# Designing a minibinder against FabG

The target is 3-oxoacyl-(acyl-carrier-protein) reductase FabG, from the FCB group.

Target sequence: MGLYAMTKASVIMMTKVIARELGGSSVRCNCICPGLTETRFSRVLLETPELHEHYVNKTPLGRHALPDEIVGLALYLASDASGYVTGAVIPCDGGFSI

Starting minibinder: DPDYDELRIYLHEDDNGKEYLEIELRKKDGTVIRILFFYDDDGTLIVIIIVTDPNGNVTIIIILFQ

A model of the two together, with the target as the first chain:
């Protein structure tokens, strides 16, 4: 648990460092933190009713995400529409983390 | 997408012997998109998307799955 949390914190810190240090070189860097999404690794959680129900009950949107729902945010961040967005760490988790 | 000239797929190995996948897409306008797929020690997927346009502007999106 603690090592897992430190690894994620390191990626988030790296996002902000890259944005801060390379922004003057026309580099933008942002991080998306998806919630429970149908992936190979989340399948166990999705197939375990007690754990899936816990996630759904805590998540304001009341469901897990599909991969396409994460892709839309990634496309926005890759596009000129987000040209002033850098150093952002954006949960895409149906409200789970609030 | 018909805008792409070239697709390349690489399977890499990091210094610790851990494999990761790279997909490189080159658009007709010169934009290069690199997508790197990493699995950490817990099996958590990390995806890094690097978009370099022909003017040298770089956009990095890191997707940190749970």

All structures and binding effects described here are predicted by computer, and none has been measured.

## The binder's fifth strand and its surroundings

What does I61L+I62M do to the starting binder, the first parent? It ranks about the same, so the parent stays. On the fifth strand, L61 still touches target I32 and L77, trading A78 for N30 and A74. M62 keeps the backbone hydrogen bonds to target N30 and I32 and reaches past C31 to V11 and M14. These hydrophobic replacements seem tolerated, though binder F65 loses a hydrogen bond to target K8.

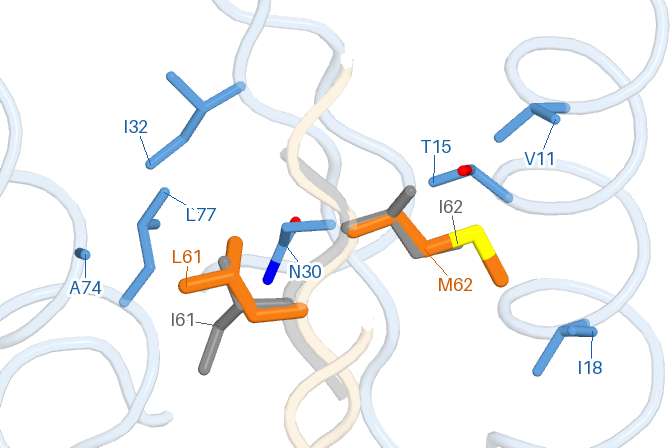
I61L+I62M near target V11, I32 and L77, with old side chains gray, new ones orange and target residues blue. Throughout, dashed lines are the polar contacts of just the one model drawn; a bond that most other predictions lack is treated as absent in the text.

How does I61E+Q66R fare? It ranks far worse and is dropped. No reliable bound structure emerges, so there are no new contacts to read. In the parent, I61 lies against target I32, L77 and A78, while Q66 only grazes the target. Placing a charge against that hydrophobic patch is the likelier cause, although the trial does not separate the replacements.

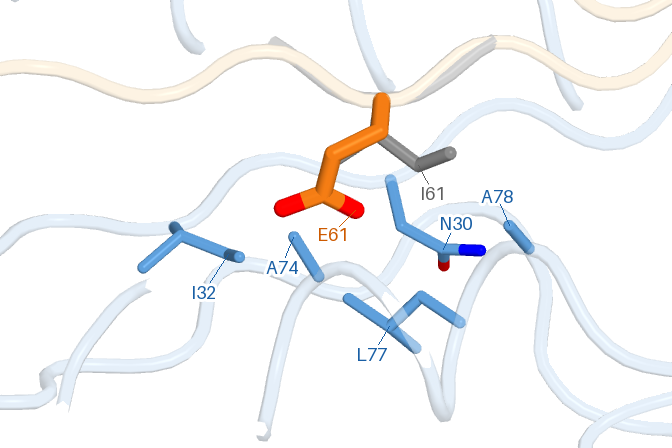
I61E, laid onto the parent's pose, near target I32, A74, L77 and A78.

What comes of Y39I+V58T? The ranking is essentially unchanged, and the parent is retained. Binder Y39, on the third strand, rests on target F41, whereas I39 finds no stable contact. T58 preserves the packing against target V27 and the backbone bonds to S26 and R28, plausibly because threonine has much the same shape as valine.

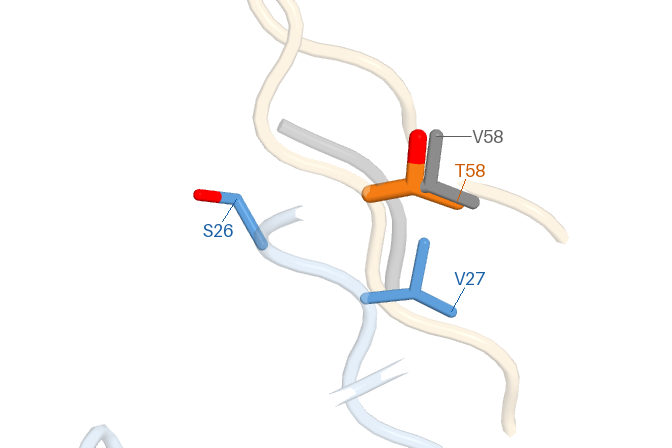
V58T beside target S26 and V27.

And I62L+F65Y? This pair ranks level with the parent and is not kept. L62 holds its backbone bonds and adds target V11 to its contact with C31. In the binder's tail, Y65 stays on target P34 and gains T37, T39 and I70, but gives up the hydrogen bond to K8. The extra contacts bring no net benefit.

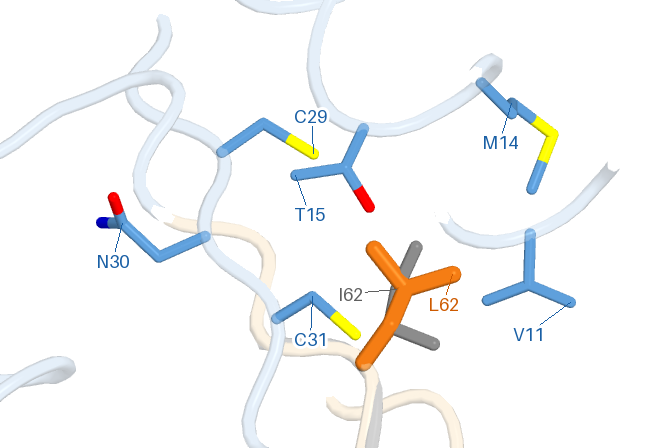
I62L near target V11, M14 and C31.

## Around target K8

What happens with L7M+T44D? The design ranks better and becomes the parent. Binder position 7, on the first strand, has no lasting target contact either way. On the fourth strand, T44 only brushes target Y4, but D44 lies against target K8 and forms a salt bridge with it. Binder D40 and D42 now bridge to that lysine too, and I46 meets target M6, while F65 loses its bond to K8. Acidic groups gathering around a positive charge plausibly explain the gain, though L7M may contribute.

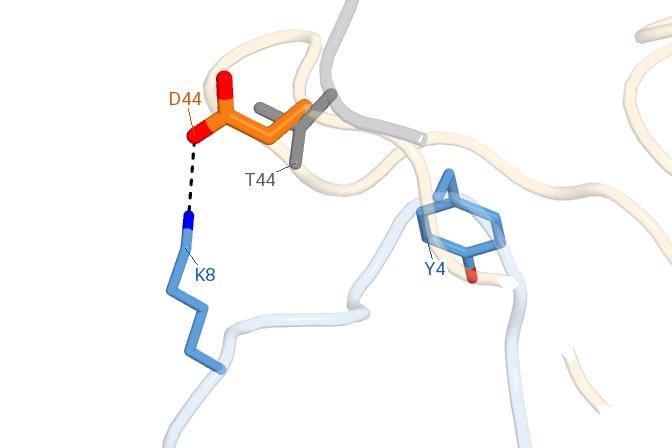
T44D near target Y4 and K8.

What is the effect of I60L+L64I? It ranks far worse, yields no dependable pose and is discarded. In the parent, I60 touches target C29 and L64 touches K8, V11, I12 and C31, and both hydrogen-bond to the target's backbone. The replacements only move a side-chain branch, so shape may matter here as well as hydrophobicity. Which one does the damage is unresolved.

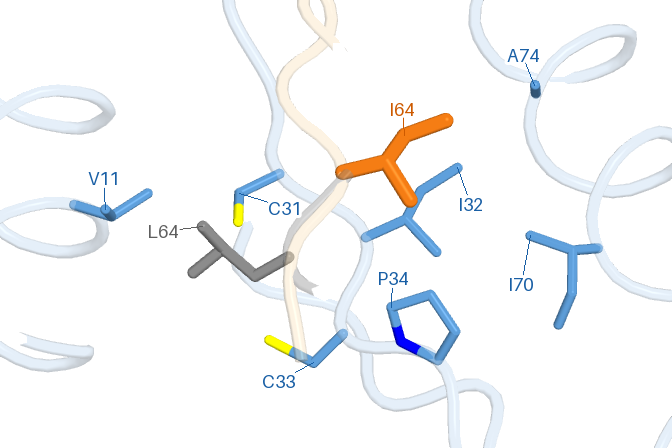
L64I near target V11, C31, I32 and P34.

Where does I61L+L64N land? It ranks worse, leaving the parent in place. L61 trades target A78 for A74. N64 keeps its backbone bond to target I32 and adds a hydrogen bond to the backbone of K8, but loses I12 and C31. Binder D42 also loses its salt bridge. Since I61L was tolerated in an earlier pair, suspicion falls on the polar asparagine, which probably suits this largely hydrophobic spot poorly.

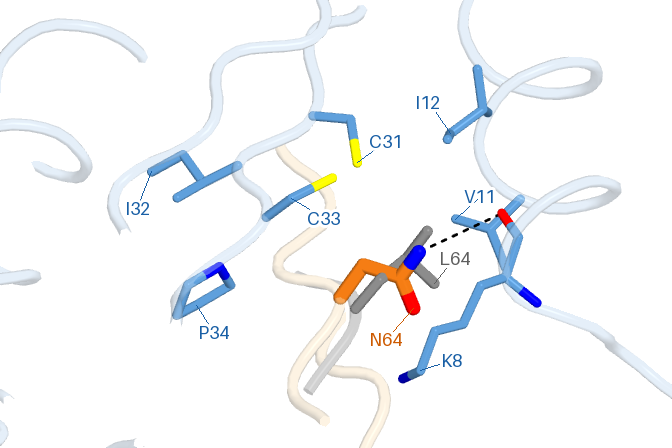
L64N near target K8, V11, I12 and C31.

## The target's helix face and the edges of the interface

What does D1L+I62F bring? It ranks better and is carried forward. Binder position 1 has no steady contact before or after. Where I62 touches target V11 and C31, F62 also reaches M14, T15, I18 and C29, with its backbone bonds intact. The ring appears to fill a hollow between the target's helix and strand more fully than the aliphatic side chains tried there. That is the likely source of the gain, which comes despite binder D42 losing its salt bridge.

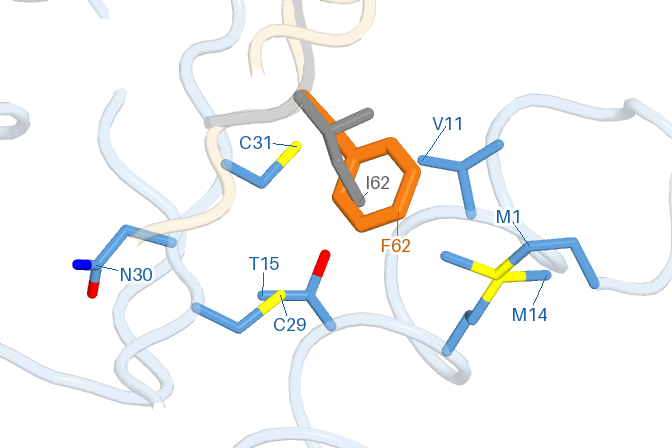
I62F near target V11, M14, T15, C29 and C31.

How does E6S+Y39I compare? This design ranks better, making it the new parent. Neither E6 nor S6, on the binder's first strand, holds a target contact. Y39 has no stable contact in this parent, whereas I39 settles against target F41, and binder N16 gains target Y4. Y39I lost the F41 contact in an earlier trial, so its effect seems to depend on context, and E6S cannot be ruled out as the cause.

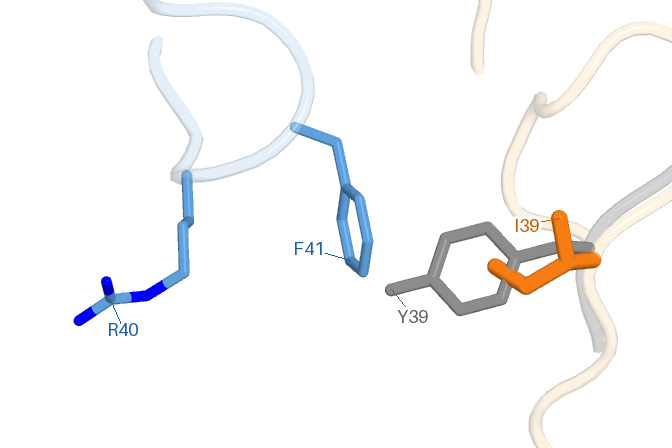
Y39I beside target R40 and F41.

What follows from D15E+F38Y? The ranking hardly moves, and neither replacement is adopted. Binder loop position 15 stays without a regular target contact. On the third strand, Y38 rests on target L3 just as F38 does, so the added hydroxyl seems to matter little.

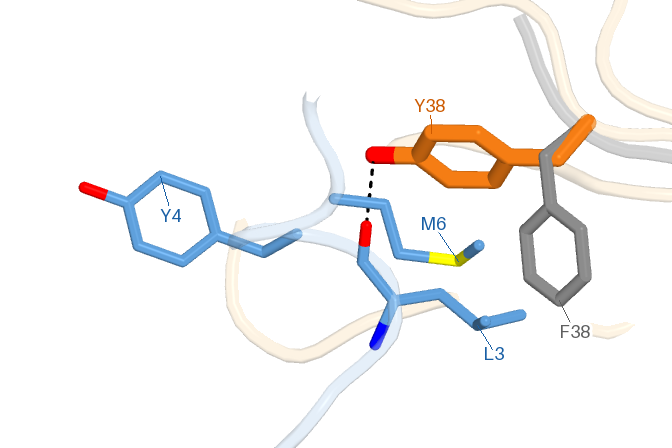
F38Y near target L3, Y4 and M6.

What about I61M+F62Y? It ranks far worse, and the parent stands. M61 keeps target A74, L77 and A78 but loses I32. Y62 keeps its backbone bonds but loses target M14 and T15. A new hydrogen bond from binder T59 to target R28 does not make up for this. A hydroxyl may be costly in the mostly nonpolar hollow, although the poorer packing at 61 could share the blame.

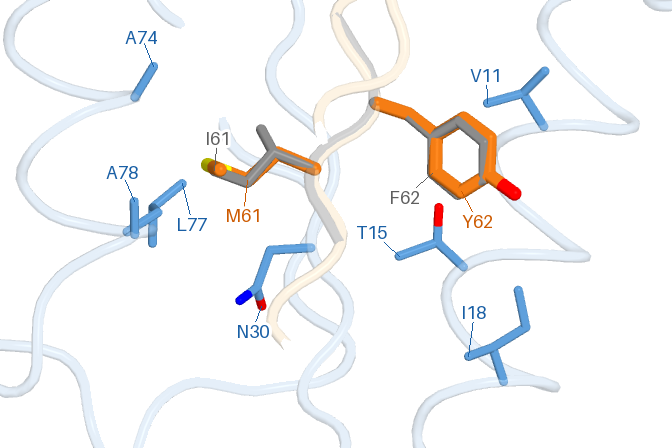
I61M+F62Y near target V11, T15, I18, A74 and L77.

What difference does F38I+D41T make? It ranks about even with the parent and is set aside. I38 adds target M6 to its contact with L3. In a binder loop, T41 touches target A5, where D41 has no steady partner, and binder D42 regains its salt bridge to target K8. The contacts do not explain why these additions earn nothing.

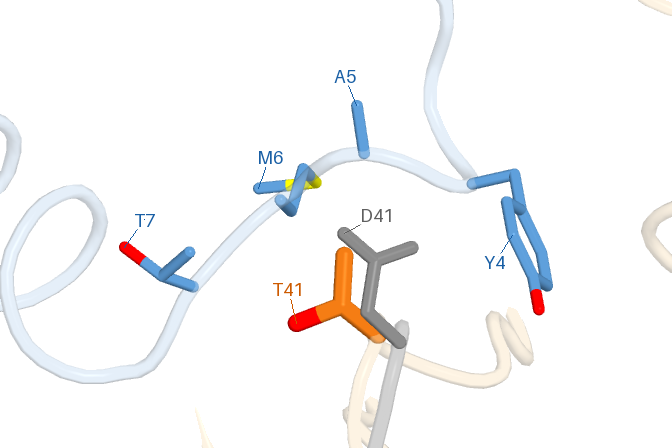
D41T near target Y4, A5, M6 and T7.

## Along the target's C29–C33 strand

How does D41L+L64V turn out? The pair ranks worse and is not taken up. L41 merely skims target residues Y4 to T7. V64 retains target V11, C31 and the backbone bond to I32, and gains C33, but no longer reaches K8 or I12. Binder F65 also loses target I70. Valine is probably too short to span from the target's strand to its helix as leucine does.

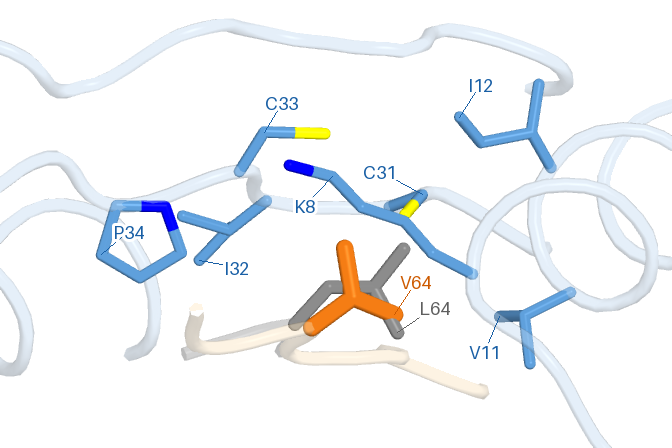
L64V near target K8, V11, I12, C31 and C33.

What results from L45D+F62I? It ranks far worse, so the parent remains. D45, on the fourth strand, still meets target F41, but now presents a charge to a nonpolar ring. I62 keeps its backbone bonds, yet its packing shrinks to target C31 alone. Binder D40 also loses its salt bridge to target K8. Either replacement could be costly.

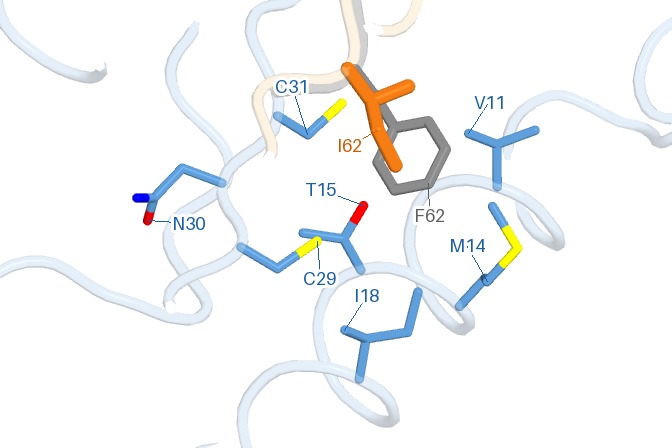
F62I, from the L45D+F62I trial, near target V11, M14, I18 and C31.

And how does M7V+F62I do? This one ranks worse and is also dropped. Binder position 7 again has no steady contact. I62 touches target V11 and C31 but gives up M14, T15, I18 and C29. Both pairs containing F62I fall behind, which supports the value of the ring. The steeper fall in the previous trial suggests that L45D adds a penalty of its own.

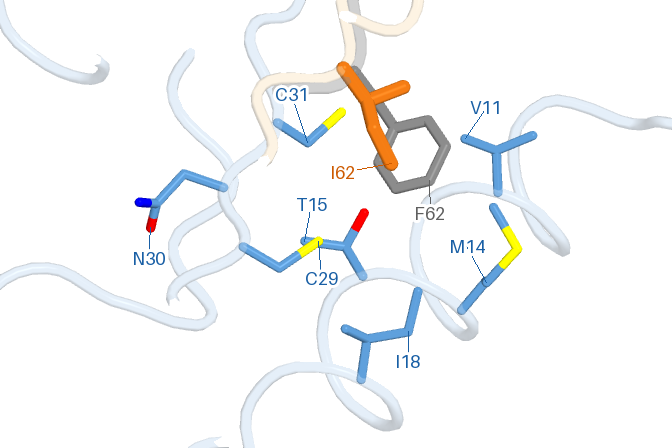
F62I, from the M7V+F62I trial, near target V11, M14, T15 and C29.

What does Y20Q+L64P do? It ranks far worse and is rejected. Binder position 20, on the second strand, has no consistent target contact in either form. P64 still touches target K8, V11 and C31, but loses I12 and the backbone bond to I32, and binder D40 loses its salt bridge. Proline has no backbone NH to donate and fits strands poorly, making it the likely culprit, though Y20Q could affect the binder's own fold.

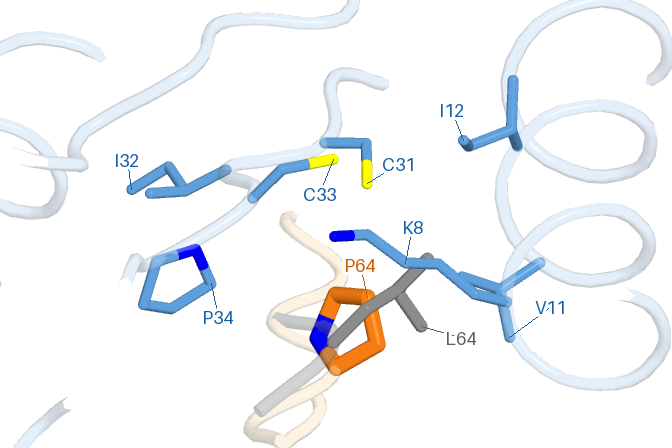
L64P near target K8, V11, C31 and I32.

## What this target wants from a binder

The best design carries D1L+E6S+L7M+Y39I+T44D+I62F. It ranks far better than the starting binder, and its interface is predicted with confidence.

Best design: LPDYDSMRIYLHEDDNGKEYLEIELRKKDGTVIRILFFIDDDGDLIVIIIVTDPNGNVTIIFILFQ

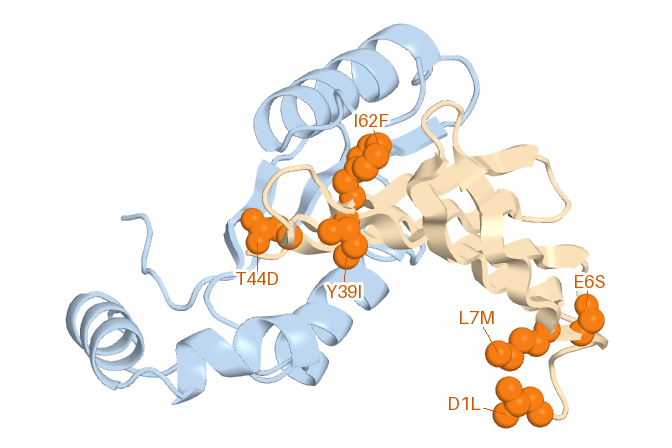
The whole final complex, with the target pale blue, the binder pale orange and side chains that differ from the start shown as orange spheres.

The predictions favor a binder strand that pairs with the target's backbone, with binder positions 58, 60, 62 and 64 hydrogen-bonding along target S26 to I32. Its side chains should be mostly hydrophobic and closely fitted. Phenylalanine does best at 62, against target V11, M14, T15 and I18, and leucine at 64, where it reaches I12. Isoleucine or leucine suits 61, facing target I32, A74 and L77. Binder I60, I63 and F65 add packing, while 58 accepts valine or threonine.

Around this strand, the predictions favor aspartates at binder 40 and 44 for target K8, and nonpolar side chains at 39 and 45 for target F41. Binder positions 38 and 41 appear more forgiving.

The predictions argue against a charge at binder 61 or 45, tyrosine or a return to isoleucine at 62, and asparagine, valine or proline at 64. The I60L+L64I pair is also best avoided. Because every replacement was tried with a partner, these preferences for single positions remain inferences.